The target is a GTP pyrophosphokinase from the Terrabacteria group. The site is a patch of helices and adjoining loops near its N-terminus, with exposed aromatic and aliphatic side chains bordered by charged ones.

Target sequence: MIYTPLTEAAMKMAYRGHHGQTDKSGVPYIFHPAHIAEEMKDEVTTCVALLHDILEDTIYKKADLAEKFPPEVVEAVILLTHGKEDYYDYIRAIKSNPIAKEVKIADLKHNLDESRNARSRSVTISQKGWYKEKYERALEILLDEK

The starting design was a three-helix minibinder of 71 residues: SVEERKRELKRRLTEVLRQMRALVDEEEMEAYETMNRITREQMSIFSEKALSNLLGEMQAFLRLFKKYKAQ

Here is the predicted structure of the unmutated complex.
Amino acid sequence: MIYTPLTEAAMKMAYRGHHGQTDKSGVPYIFHPAHIAEEMKDEVTTCVALLHDILEDTIYKKADLAEKFPPEVVEAVILLTHGKEDYYDYIRAIKSNPIAKEVKIADLKHNLDESRNARSRSVTISQKGWYKEKYERALEILLDEK
Amino acid sequence: SVEERKRELKRRLTEVLRQMRALVDEEEMEAYETMNRITREQMSIFSEKALSNLLGEMQAFLRLFKKYKAQ
């Protein structure tokens, strides 16, 4: 994790934007992007990790990001925002961007963490198996050199 | 015992929340109070493994605040 004025701005936006949101286990959602960001080794990937769900899950819009962050951060966050497209098409689009790819790999690994999934109370055993298979397939696509 | 280890993990989690409280400014206070309430509610029902995992995540978040606030 890289500590700069830019990563501080990303942290403040993520902290405020995810206020009141919870993960599947019912704990504050902000712990997830913070964990992923700690694994990043440069300023840009640190910002993208902190912001990776900001467009999907908060009131912030693309214009809010463009006001404060350089284009490579904004582009990666947009790629990491899943819309109506097929999930694996979304993953393949991420694969083409090295910044978004690095962040998504860390995101998927965090979602696959068995100790973290043991906290989940809103998901049945069969749903947990479905999420695991989905995320393992996505990770396989991203790590495939083809 | 499992119950003794769980009590110690909860104590450590509560201490992390207290340290975060000391770093939060006025603009951050409402978000902190919401986070604090939600975290305390969930840790009261978590298994030992879930408490240990949550502690690691909260310590990562506290490291974030300490670095920025120390500047």

Binder helix 2 ran past target Tyr15 and His19 toward the loop bearing Val27, while helix 3 covered target Met11 and Phe31. All structures and binding effects here were computed, and none was measured.

## Round 1: F46V

Binder Phe46, in the loop between helices 2 and 3, rested on target Val27 and Arg119. The F46V variant was predicted to associate less readily than the running best, at this point the starting design. It had no reliable pose, but valine may have been too short to cover that surface.

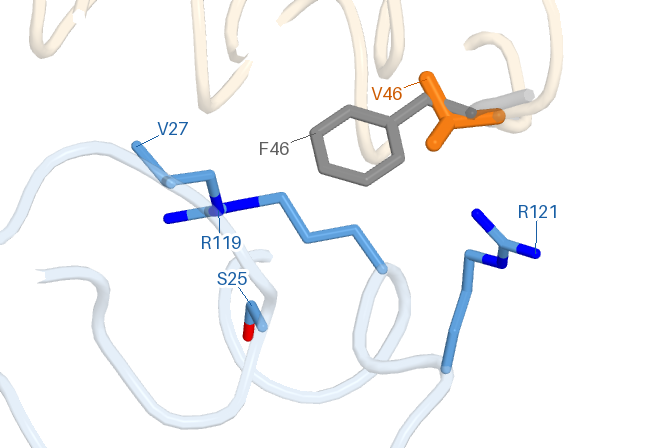
F46V with target Val27 and Arg119, showing the old side chain in gray, the new in orange and target residues in blue. These views use one predicted model apiece and draw its polar contacts as dashes; the text follows the consensus of the predictions, so the two can differ.

## Round 2: Q42M

Binder Gln42, on helix 2, lay against target Gly26 and Val27. Predicted binding after Q42M was reduced. The variant could not be placed with confidence; possibly this target loop suited a polar amide better than a thioether.

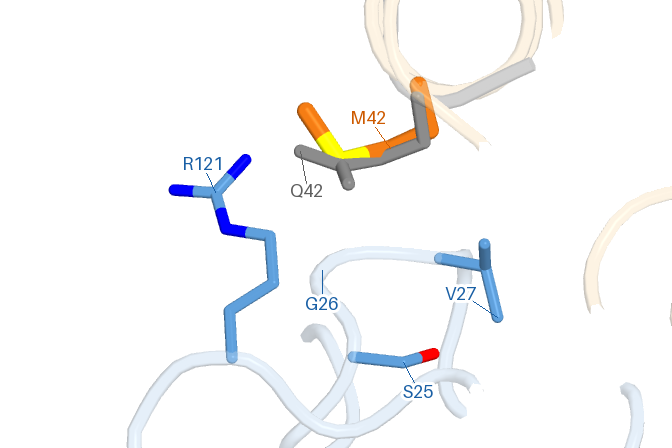
Q42M beside target Gly26 and Val27.

## Round 3: Y68K

Binder Tyr68, late in helix 3, contacted target Glu8 and Met11. When Y68K was tried, modelled binding dropped sharply. No dependable pose emerged. Lysine could in principle pair with target Glu8, but nonpolar packing probably mattered more.

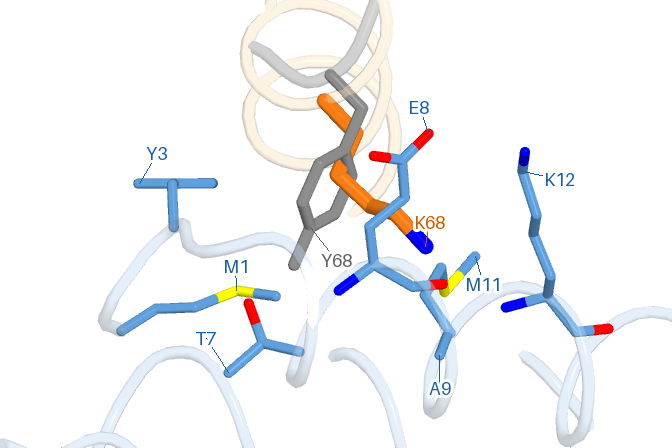
Y68K laid onto the earlier pose, with target Tyr3, Glu8 and Met11.

## Round 4: L64I

Binder Leu64, on helix 3, touched target Met1, Met11 and Ala34. Next to the running best, the L64I variant was predicted to bind far better, and the edit was carried forward. Isoleucine kept both methionine contacts and traded target Ala34 for Glu38. Farther away, binder Asp25 and Glu27 gained salt bridges to target Lys12. Branching nearer the backbone may have subtly reseated the binder.

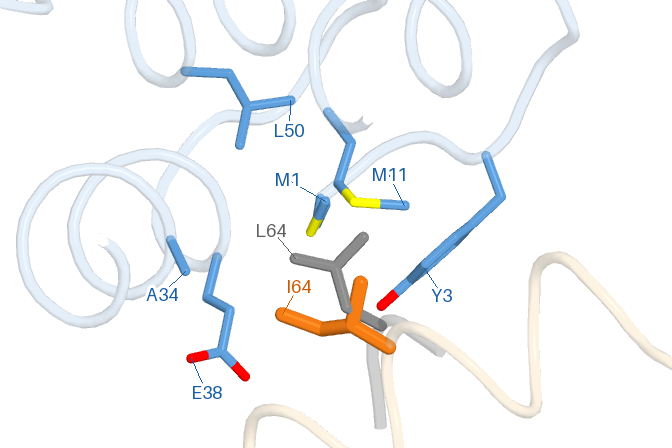
L64I among target Met1, Met11, Ala34 and Glu38.

## Round 5: K67Y

Binder Lys67, on helix 3, leaned on target Tyr3. The K67Y variant was expected to associate far less readily than the running best. Tyrosine still met that ring, but binder Asp25 and Glu27 lost their bridges to target Lys12, suggesting that the added bulk disturbed the fit elsewhere.

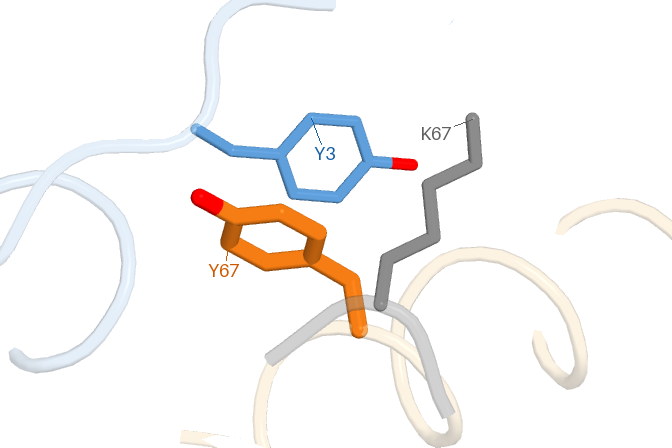
K67Y next to target Tyr3.

## Round 6: E57F

In the running best, binder Glu57 on helix 3 lay against target Phe31. Computed binding after E57F was greatly reduced. Phenylalanine reached the same ring, while binder Leu54 left target Val27 and binder Glu28 left target Lys12. An aromatic pairing apparently could not substitute for a flexible polar side chain.

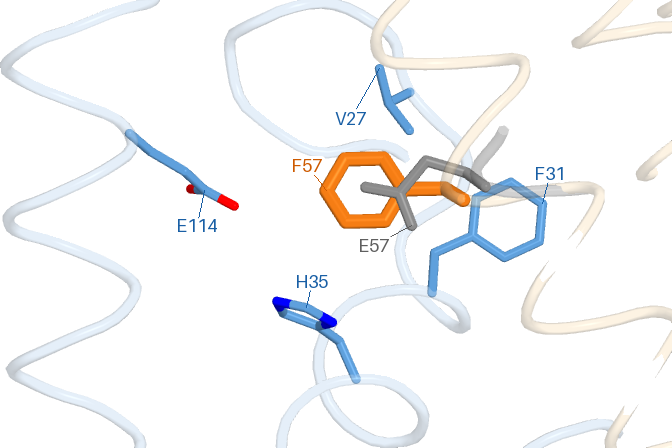
E57F with target Val27, Phe31 and His35.

## Round 7: E57Y

E57Y replaced the same glutamate beside target Phe31 with tyrosine. Modelled binding dropped. The ring touched target Phe31, but binder Leu54 again parted from target Val27. A new hydrogen bond to target Glu114 may explain why tyrosine cost less than phenylalanine.

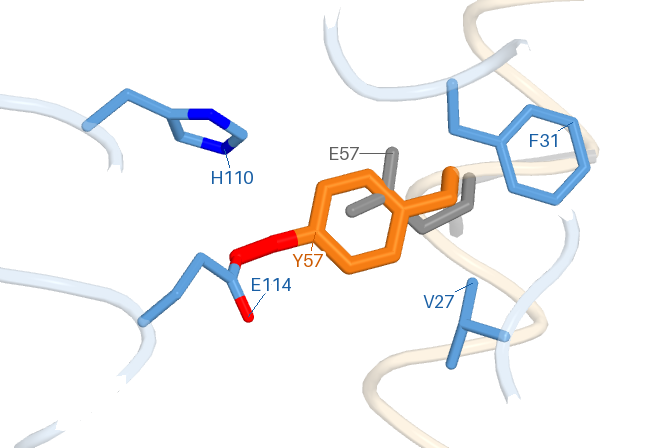
E57Y with target Phe31 and Glu114.

## Round 8: Y32F

Binder Tyr32, on helix 2, made a backbone hydrogen bond to target Tyr15. Compared with the running best, the Y32F variant was predicted to bind far worse. That bond survived, although binder Asp25 and Glu27 lost their bridges to target Lys12. The local contacts did not explain why removing a hydroxyl mattered so much.

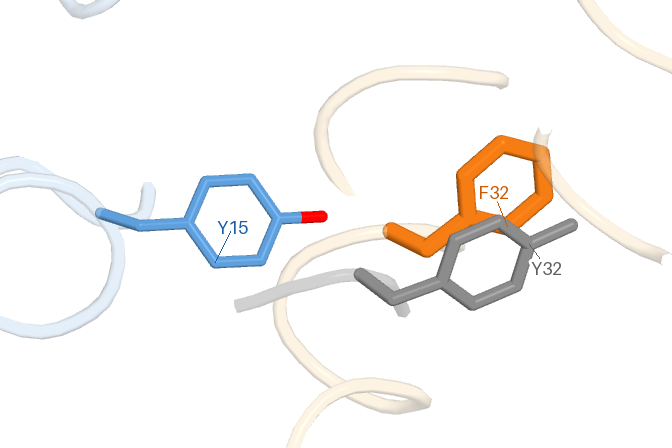
Y32F beside target Tyr15.

## Round 9: I38L

Binder Ile38, on helix 2, nestled against target Gly20, Thr22 and Pro28. The I38L variant was computed to associate far less readily than the running best. Leucine kept the latter two but lost target Gly20, and two bridges to target Lys12 disappeared. Since these side chains are isomers, shape was the likely cause.

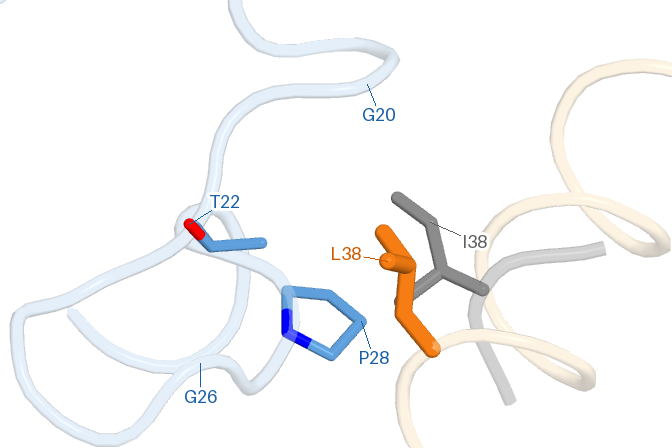
I38L with target Gly20, Thr22 and Pro28.

## Round 10: Y32W

Y32W enlarged binder Tyr32, whose contact was the backbone hydrogen bond to target Tyr15. Predicted binding was about unchanged, and tyrosine stayed. Tryptophan preserved both that bond and the bridges to target Lys12. Tyrosine and tryptophan each carry a polar group that phenylalanine lacks, which might matter, though no target contact showed how.

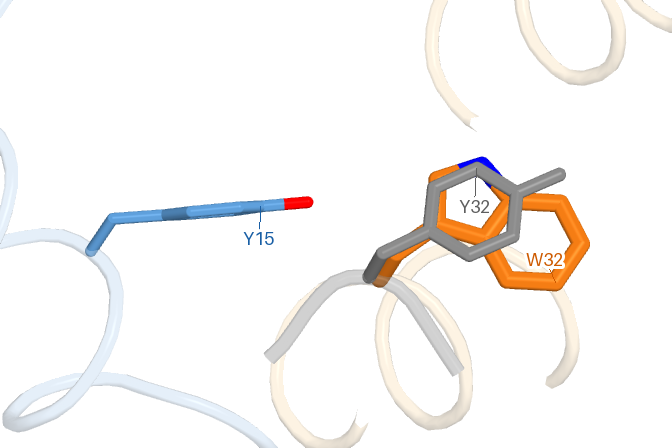
Y32W beside target Tyr15.

## Round 11: Y68W

Binder Tyr68 now sat among target Met1, Tyr3, Thr7, Glu8 and Met11, hydrogen bonding to the threonine's side chain and backbone. With Y68W, modelled binding fell. Tryptophan kept these neighbours and reached target Leu50, but lost the backbone bond. The larger ring may have crowded the pocket.

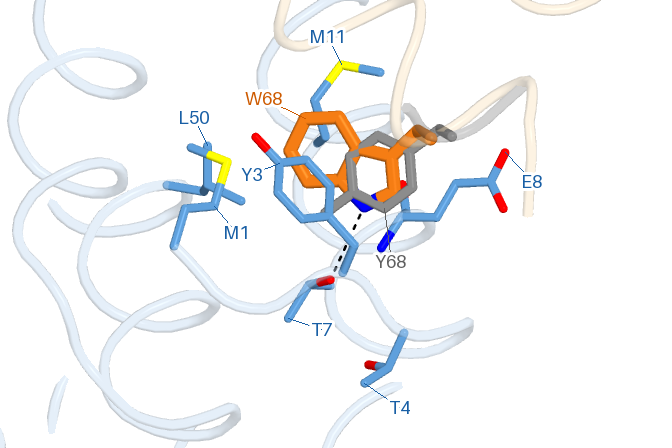
Y68W among target Tyr3, Thr7, Met11 and Leu50.

## Round 12: I64Y

Binder Ile64 contacted target Met1, Met11 and Glu38. Next to the running best, the I64Y variant was predicted to bind far worse. Tyrosine reached target Tyr3, Leu50 and the Thr7 backbone, but left Glu38, and two bridges to target Lys12 were lost. Its bulk probably undid the seating that isoleucine allowed.

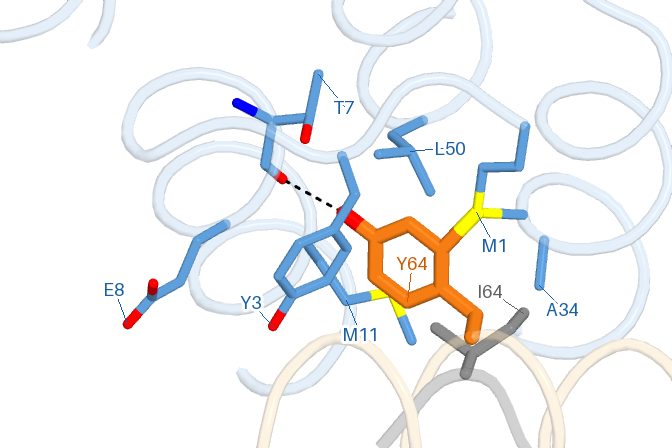
I64Y among target Tyr3, Thr7, Met11 and Leu50.

## Round 13: M58W

Binder Met58, on helix 3, rested on target Phe31. The M58W variant was expected to associate less readily than the running best. Tryptophan held that contact, but binder Met35 lost it, and binder Glu30 and Thr34 lost interactions with target His19. The indole may have nudged helix 2 aside.

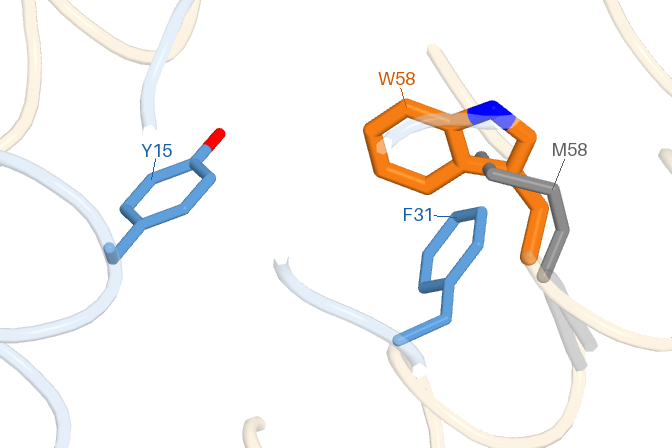
M58W with target Tyr15 and Phe31.

## Round 14: M20Y

Binder Met20, on helix 1, only grazed target Tyr15. Computed binding after M20Y was greatly reduced. Tyrosine gained a hydrogen bond to that residue, while binder Asp25 and Glu27 lost their bridges to target Lys12. Making room for the ring seemingly cost more than the bond returned.

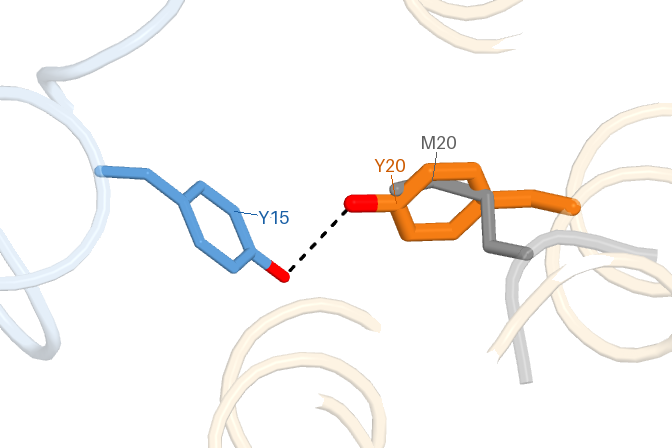
M20Y near target Tyr15.

## Round 15: Y68L

Binder Tyr68 filled the pocket by target Met1, Tyr3 and Met11 and hydrogen bonded to target Thr7. When Y68L was tried, modelled binding rose, and the edit joined L64I in the running best. Leucine gave up the hydrogen bonds but kept every packing partner. Binder Glu27 also gained a bridge to target Arg16, and binder Gln71 met target Tyr3. Taken with lysine and tryptophan, this suggested a preference for a compact nonpolar side chain.

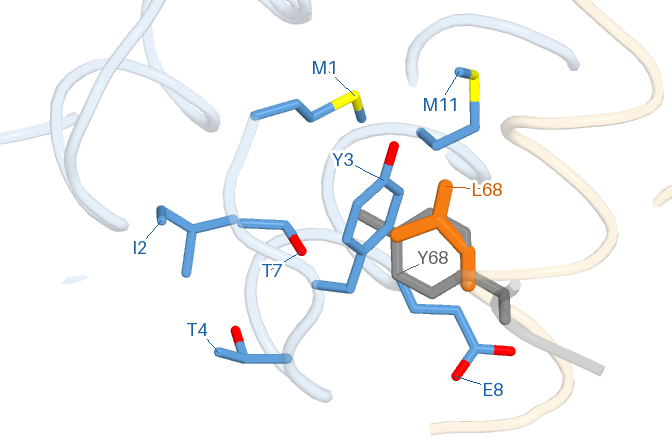
Y68L among target Met1, Tyr3, Thr7, Glu8 and Met11.

## Round 16: D25H

Binder Asp25, in the loop before helix 2, formed a salt bridge with target Lys12. Against the running best, the D25H variant was predicted to bind far worse. Histidine found no lasting partner, and binder Glu27 also lost its bridge to that lysine. The negative charge probably helped anchor this end of the helix.

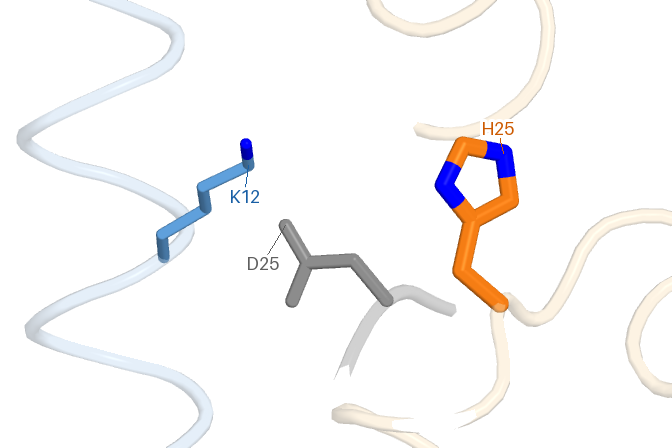
D25H near target Lys12.

## Round 17: Q42D

Binder Gln42 now hydrogen bonded to the backbone of target Gly26. The Q42D variant was computed to associate far less readily than the running best. Aspartate made no stable contact, and the binder shifted. Neither aspartate nor methionine can donate a side-chain hydrogen bond, and aspartate's shortness and charge may have added to the penalty.

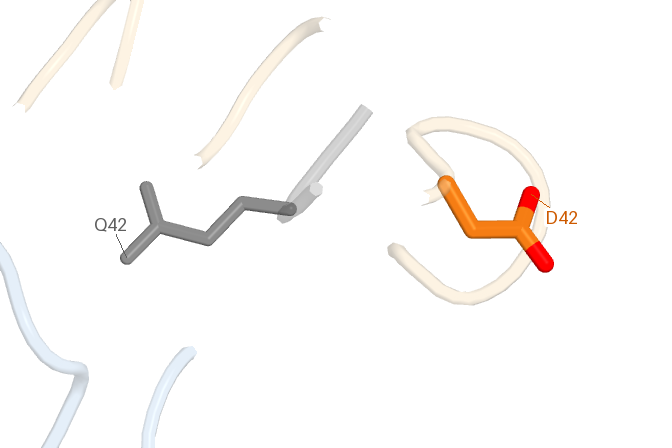
Q42D with the old binder laid onto the new pose and no target residue near enough to draw.

## Round 18: M58A

M58A trimmed binder Met58, which lay on target Phe31. Predicted binding was about unchanged, and methionine stayed. Alanine scarcely brushed the ring; binder Thr34 lost its hydrogen bond to target His19, while binder Glu57 gained a bridge to target Arg119. This position seemed to tolerate losing bulk better than gaining it.

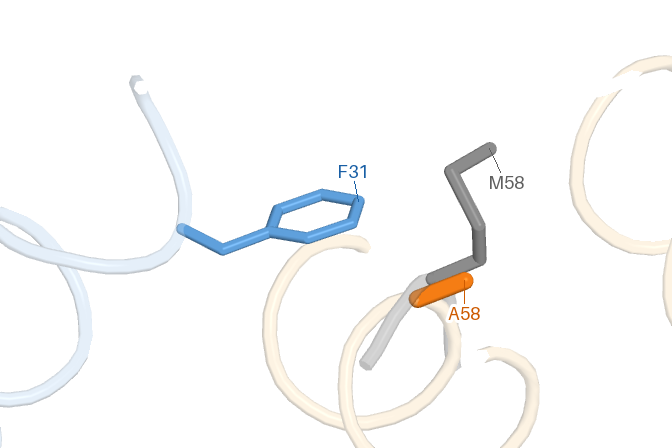
M58A beside target Phe31.

## What this target wants

The overall best design was L64I/Y68L, predicted to bind far better than the start and with a confidently modelled interface: SVEERKRELKRRLTEVLRQMRALVDEEEMEAYETMNRITREQMSIFSEKALSNLLGEMQAFLRIFKKLKAQ

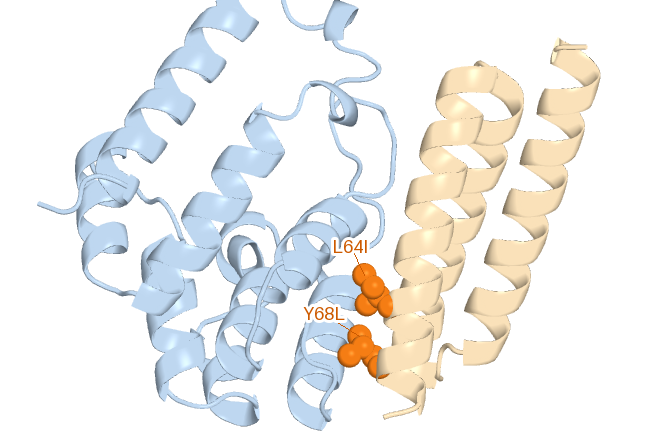
The final complex, with the target pale blue, the binder pale orange and the L64I/Y68L side chains as orange spheres.

The predictions favored compact aliphatic side chains facing target Met1 and Met11: isoleucine at binder position 64 and leucine at 68. Binder Met35, Phe61 and Phe65 covered the neighbouring patch of target Met11, Tyr15 and Phe31, although no edit tested them.

Around that core, the predictions favored an acid at binder position 25, which joined binder Glu27 and Glu28 at target Lys12. Along the target loop they favored binder Ile38, Gln42 and Phe46. Binder position 32 accepted tyrosine or tryptophan, and 58 accepted methionine or alanine.

They disfavored aromatic replacements at binder positions 20, 57, 58, 64 and 67, phenylalanine at 32, and lysine or tryptophan at 68. Many of the large predicted losses coincided with broken bridges to target Lys12, so a new local contact was worth judging only alongside the rest of the interface.